Mutational analysis of a minibinder against CRISPR system Cms protein Csm2

Target, bacterial Csm2: MPRTDRANIQSVIAEIGNLQRMSELDIKKFAQEGGLADQVVQAIGTASLKPTQLRKVFHTLKGIQQKVKQQPDDPFDSTDLLKLMPTLAYAVGRELIPKEFYQLLREVFAPSRLQTNADFLRAFDFVEAILAYHKYRSRREEGQS

Starting minibinder: SEGEEFLAQQRDIFEGERKEIIVLTKTDVKKARKKLEKLKLFLEAVEQFPGSAKFIKEANEQVKILDRAISLRESQ

The site is a mostly helical surface of Csm2, where M85, P86, A89, Y90, V92, G93 and Y102 form a largely nonpolar patch bordered by the charged K83, R94, E95, K99 and R106. The 76-residue binder meets it with its first two helices and the loop that follows them. All mutations are in the binder, and every residue numbered 79 or higher belongs to the target. Structures and binding effects alike are computed rather than measured, and may be mistaken. Each design is made from, and compared with, the best one so far, called the parent.

Design 1 is K35R/K38F, in helix 2. K35 has no lasting contact with the target, while K38 lies against G93 and forms a salt bridge with E95. The design scores above the starting sequence and becomes the parent. F38 rests on target Y90 and G93, and R35 sits near the like-charged R94. Glycine leaves the helix backbone exposed, so covering it with a flat ring may outweigh the lost salt bridge, although the two mutations are not separated here.

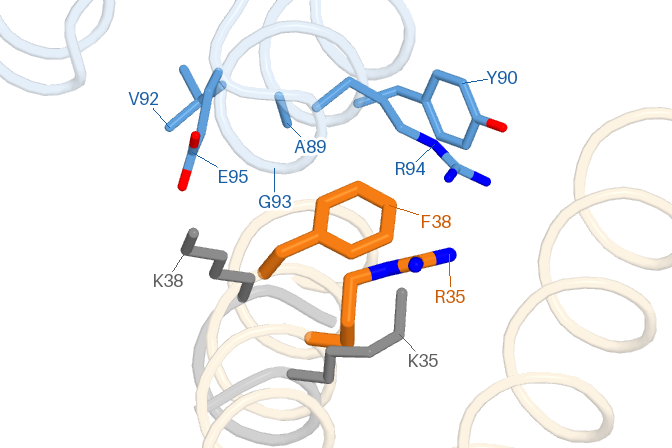
K38F and K35R near Y90, G93, R94 and E95, with old side chains gray, new ones orange and target residues blue. Each close-up shows one of several predicted models, with close polar atoms joined by dashes; only those that persist from model to model count as bonds in the text.

Design 2, A45E, replaces a helix 2 alanine that touches target M85 and P86. The predicted effect is positive, and the mutation is kept. E45 retains those contacts and adds a hydrogen bond to Y102 and a salt bridge with R106. Its methylenes probably stand in for the alanine while its carboxylate reaches polar partners. Elsewhere, binder R35 settles against R94, E17 loses a hydrogen bond to Y90, and L41 leaves V92.

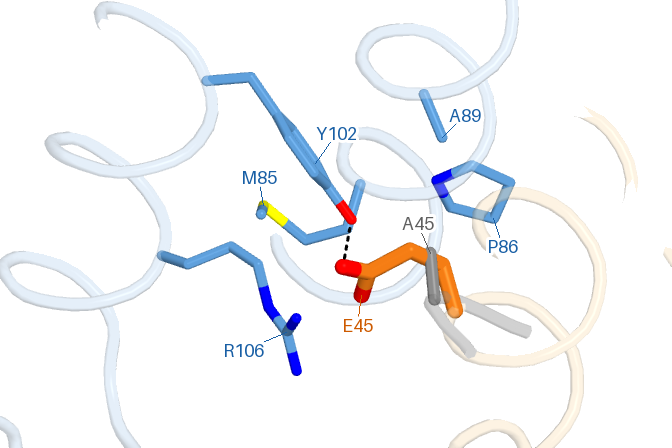
A45E with target M85, P86, Y102 and R106.

Design 3 carries E20P/E37D. E20 in helix 1 pairs with target R94, and E37 in helix 2 makes no consistent contact. It scores far below the parent, and the binder cannot be placed reliably. Proline removes the charge and probably disrupts helix 1, though aspartate is also a poorer helix former than glutamate.

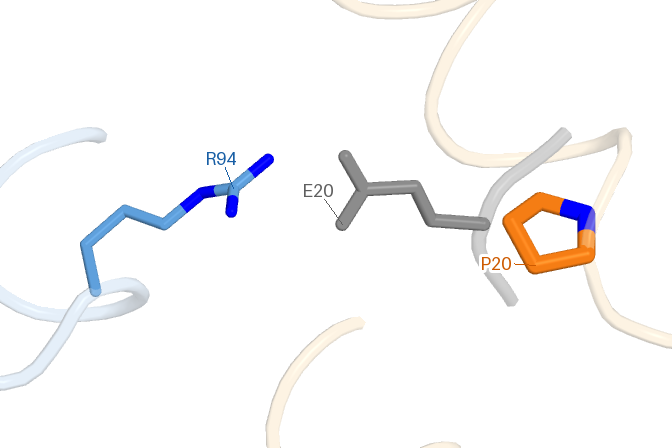
E20P near target R94, overlaid on the parent's pose.

In design 4, F6I/Q10I changes two helix 1 residues: F6, which leans on target K83, and Q10, which grazes P86. The pair is predicted to be very damaging, leaving the binding arrangement uncertain. Loss of the ring against the lysine's aliphatic stem is one possible cause.

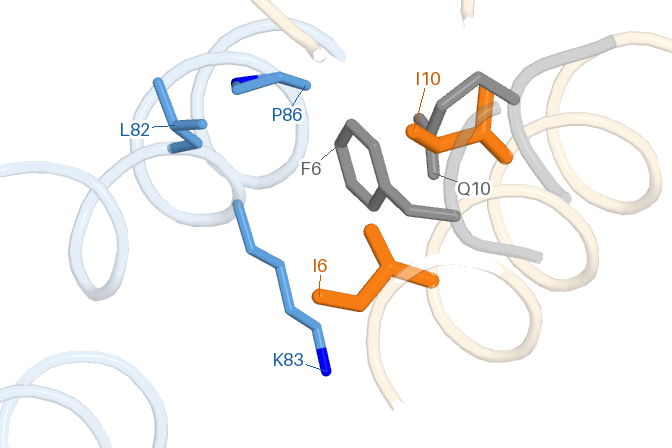
F6I and Q10I beside target L82, K83 and P86.

Design 5 is F38E/L41E, in helix 2. In the current parent, F38 covers target V92, G93 and K99, and L41 only brushes A89 and Y102. The predicted effect is strongly negative, and no dependable complex emerges. Burying carboxylates against this mostly nonpolar surface would plausibly be costly.

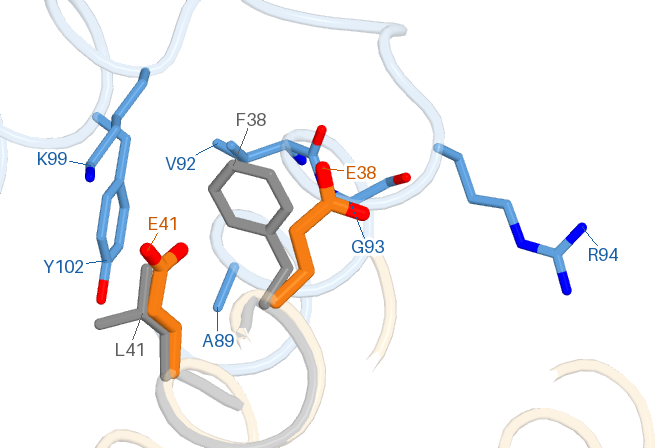
F38E and L41E overlaid on the parent's pose, near target A89, V92, G93 and Y102.

Design 6, E17Y/F38Q, replaces the same phenylalanine along with helix 1 residue E17, which touches target Y90 and pairs with R94. It scores below the parent. Y17 stays on Y90 without the salt bridge, and Q38 reaches only G93. Either loss could be responsible, and closer packing of binder L41 on A89 and Y102 does not compensate.

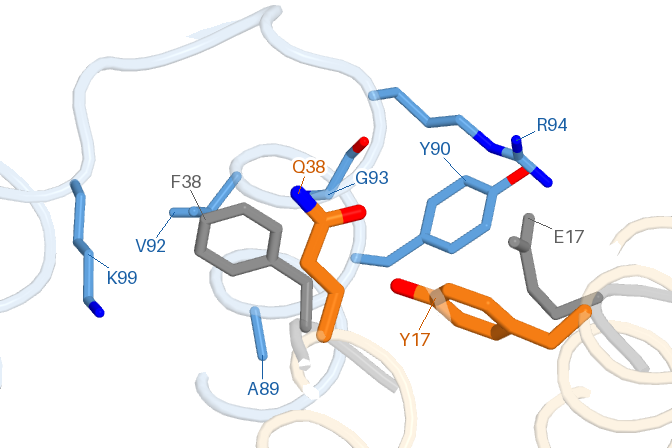
E17Y and F38Q with target Y90, V92, G93 and R94.

Design 7 makes F38L alone, removing the ring from target V92, G93 and K99. It scores far below the parent. Leucine still meets V92 and G93 but not K99. Hydrophobicity therefore seems insufficient here, and the reach and flat shape of phenylalanine probably matter.

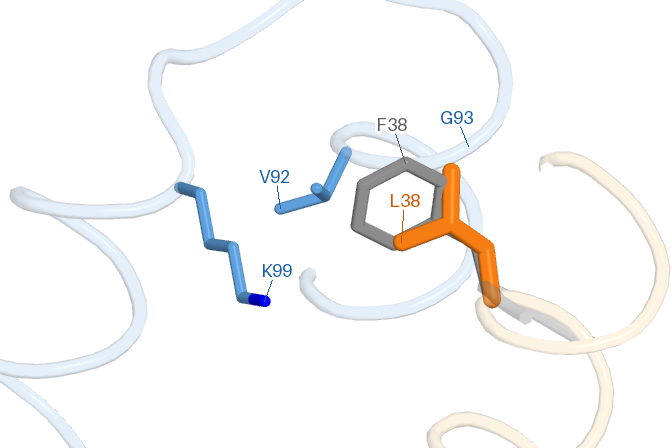
F38L against target V92, G93 and K99.

Design 8 is E44F/F49P. E44 in helix 2 forms a salt bridge with target R106, and F49 in the loop rests on K83. The pair is predicted to be tolerated, with no real gain, so the parent stands. F44 lies along R106, and P49 touches L82 and K83. New nonpolar contacts may offset the lost charge pair, and a loop generally accepts proline more readily than a helix does.

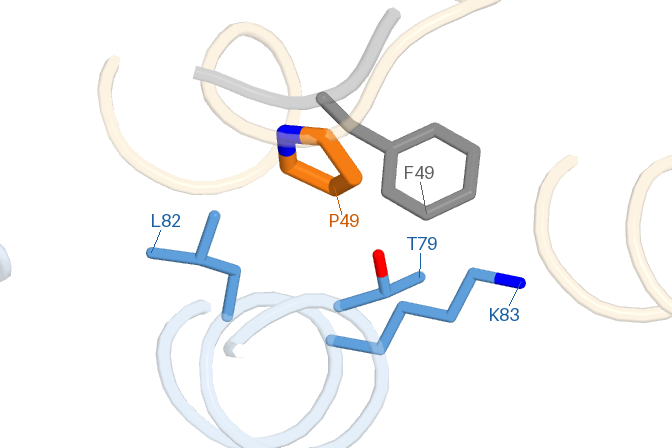
F49P near target T79, L82 and K83.

Design 9 combines E17N/F38L/F42M. E17 engages target Y90 and R94, F38 spans V92, G93 and K99, and F42 in helix 2 sits on P86. The combination is predicted to be highly damaging. The new residues keep these contacts except for those with R94 and K99. F38L alone produces a large drop, so little can be inferred about the other mutations.

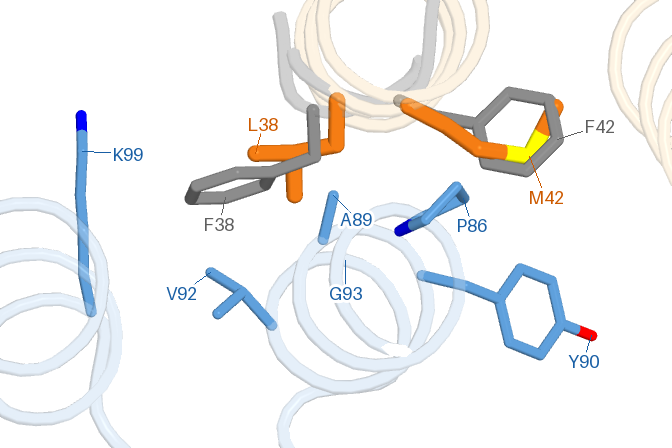
F38L and F42M with target P86, V92, G93 and K99.

Design 10, V46I/F49E, alters a helix 2 valine that contacts target P86 and the loop phenylalanine on K83. It scores far below the parent, with no trustworthy placement of the binder. Crowding at P86 or loss of nonpolar surface in the loop could explain this, even though glutamate might seem a natural partner for K83.

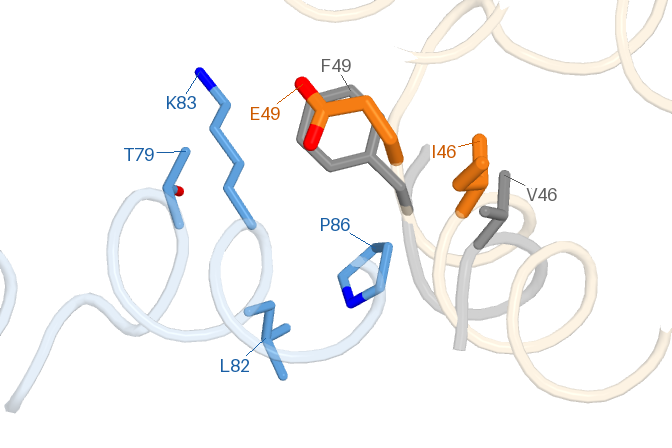
F49E and V46I beside target L82, K83 and P86.

Design 11 is F6W/L41A/A53K. F6 contacts target K83, L41 skims A89 and Y102, and A53 in helix 3 has no stable partner on the target. The set is predicted to be advantageous and is carried forward. W6 spans K83 and P86, A41 touches Y102, and K53 remains unengaged. Binder R35 shifts from R94 to hydrogen bond with the G93 backbone, and F49 gains L82. The broader indole is a plausible contributor, but no design isolates it.

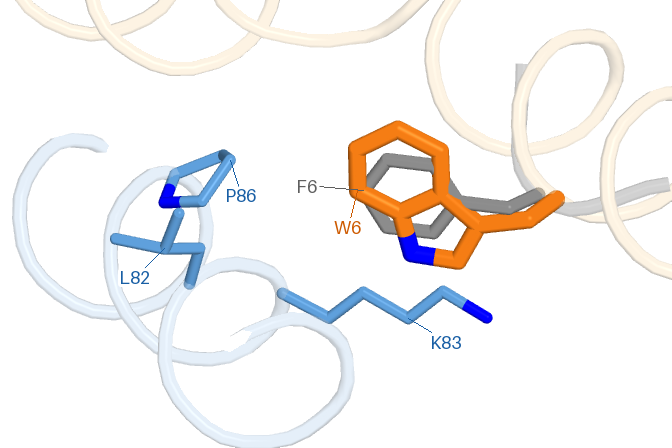
F6W with target L82, K83 and P86.

Design 12, F42A, trims the helix 2 ring that sits on target P86. It scores above the parent and replaces it. Despite its size, A42 touches both P86 and Y90. Binder K34 gains packing with E95 and F38 with Y102, while R35 returns to R94 and gives up its backbone hydrogen bond. A small side chain probably lets helix 2 settle more closely onto the target.

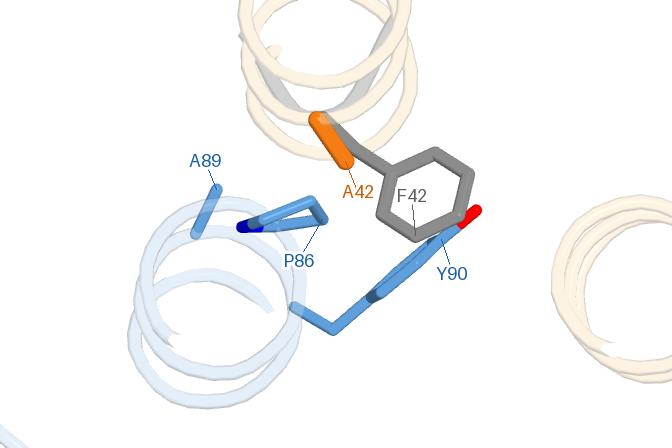
F42A facing target P86, A89 and Y90.

Design 13 is R35Q, at an arginine that lies against target G93 and the like-charged R94. The predicted effect is neutral, and the parent is retained. Q35 touches the same residues, which suggests that the positive charge neither helps nor costs much.

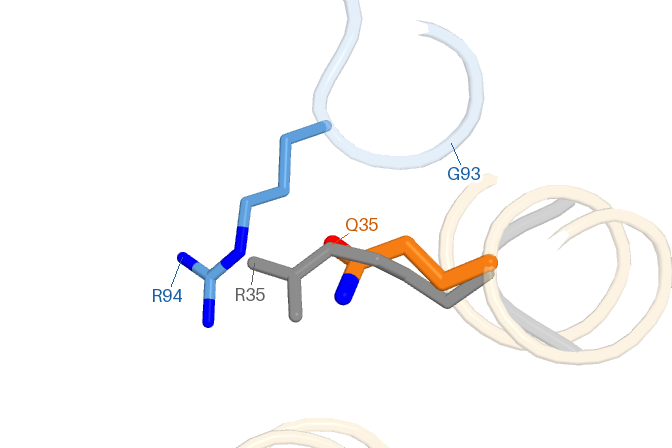
R35Q next to target G93 and R94.

In design 14, E20D/V23I/A41E changes E20, a partner of target R94, V23, a helix 1 residue with no regular contact, and A41, which now only grazes A89 and Y102. It scores about level with the parent and is not adopted. D20 loses its salt bridge, I23 stays free, and E41 pairs with R106. One charge pair may simply substitute for the other.

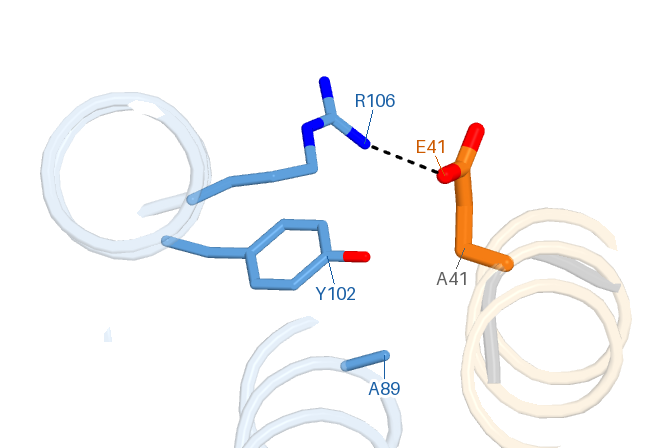
A41E with target A89, Y102 and R106.

Design 15, E20D/A41I, again alters the glutamate paired with target R94 and the alanine near A89 and Y102. The mutations are predicted to be tolerated but bring no improvement. D20 keeps the salt bridge this time, I41 rests on A89 and Y102, and binder F38 exchanges Y102 for A89. Position 41 appears permissive, with added bulk perhaps just redistributing the packing.

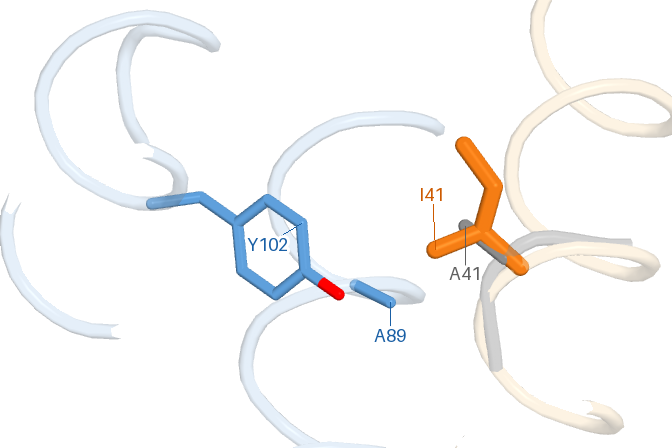
A41I beside target A89 and Y102.

Design 16 is E20N/E45D/F49Q. E20 pairs with target R94, E45 touches M85 and P86 and hydrogen bonds to Y102, and F49 covers L82 and K83. The predicted effect is negative. N20 disengages, Q49 keeps only K83, and D45 retains its packing but pairs with R106 instead of bonding to Y102. Aspartate may be too short to reach the tyrosine, although the other losses could matter as much.

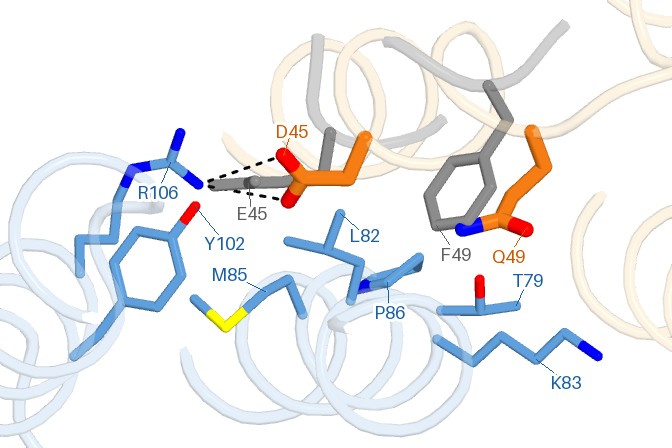
E45D and F49Q near target L82, K83, Y102 and R106.

Design 17 introduces E20W/R35Y/F38W. E20 pairs with target R94, R35 lies on G93 and R94, and F38 covers V92, G93, K99 and Y102. It scores below the parent. W20 only brushes R94, Y35 keeps the arginine's contacts, and W38 adds A89, while binder F49 loses L82. The wider coverage at position 38 may not repay these losses, or the larger rings may fit less comfortably.

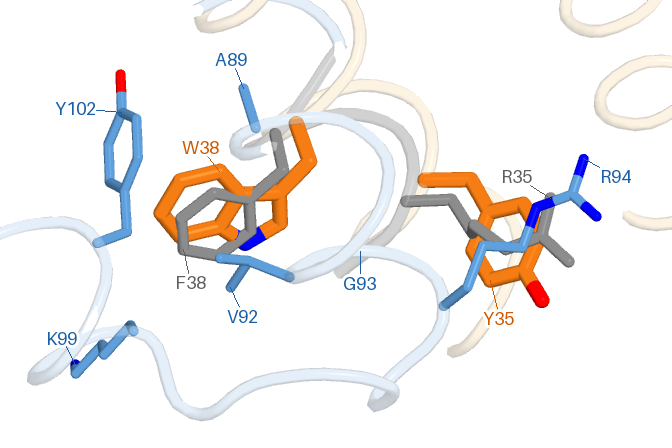
F38W and R35Y with target A89, V92, G93, R94, K99 and Y102.

Design 18 is I13M/F14A/A42V. In helix 1, I13 rests on target Y90 and F14 lightly touches it, while A42 meets P86 and Y90. The changes are predicted to be severely damaging, and the binder's position is unresolved. Branched valine may fit poorly at this close approach, or removing F14 may loosen the binder's own fold.

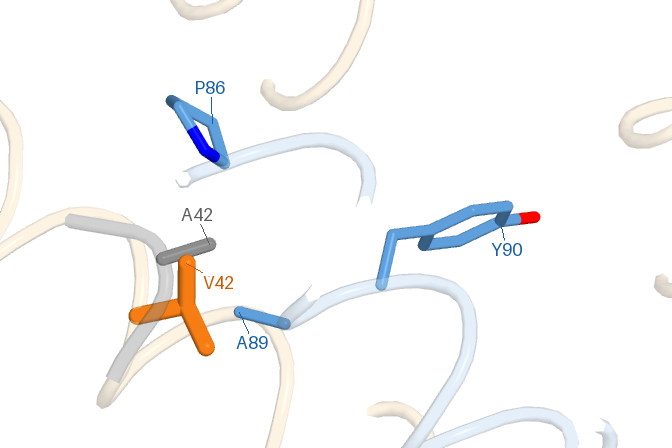
A42V facing target P86, A89 and Y90.

Design 19, A42F/E45W, enlarges the alanine on target P86 and Y90 and the glutamate that engages M85, P86 and Y102. The predicted effect is strongly negative, with no reliable model of the complex. The design reverses a favorable mutation and replaces the carboxylate bonded to Y102, and two large rings a helical turn apart probably crowd P86.

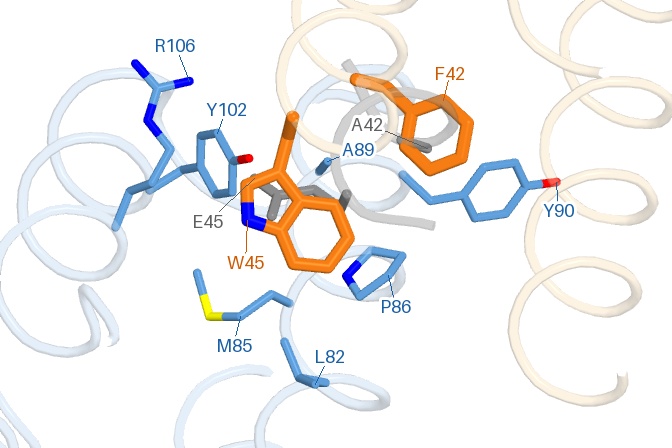
E45W and A42F around target M85, P86, Y90 and Y102.

The best design overall is design 12, which carries F6W/K35R/K38F/L41A/F42A/A45E/A53K and scores far above the start, with a confidently predicted interface.

Its sequence: SEGEEWLAQQRDIFEGERKEIIVLTKTDVKKARKRLEFLKAALEEVEQFPGSKKFIKEANEQVKILDRAISLRESQ

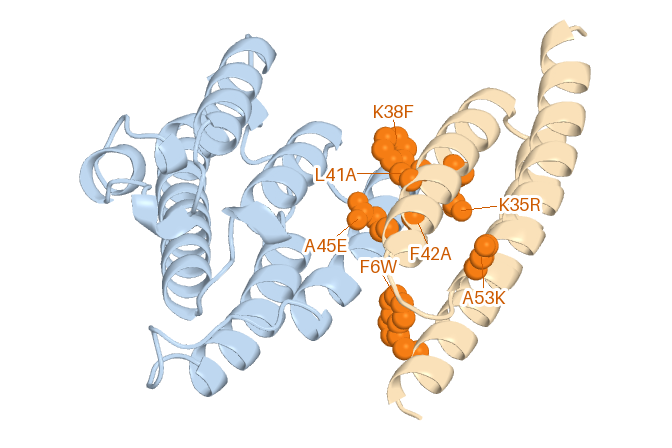
The final complex, with the target pale blue, the binder pale orange and side chains that differ from the start as orange spheres.

The predictions favor a binder whose helix 2 fits closely against the nonpolar patch of Csm2. The best-supported choices, each tested by a single mutation, are phenylalanine at 38 over target V92, G93, K99 and Y102, alanine at 42 against P86 and Y90, and glutamate at 45, lying on M85 and P86 and hydrogen bonding to Y102. Less direct evidence favors an aromatic residue at 6 by K83 and P86, and a nonpolar one at 49 by L82 and K83. Binder I13 and L39 on Y90 and V46 on P86 complete the packing, while E17 and E20 pair with R94 and K34 with E95. Positions 35 and 41 accept some variety.

The predictions disfavor leucine at 38 and prefer alanine to phenylalanine at 42. On the evidence of combined mutations only, they also argue against polar residues at 38 or 49, aspartate or tryptophan at 45, and proline within helix 1.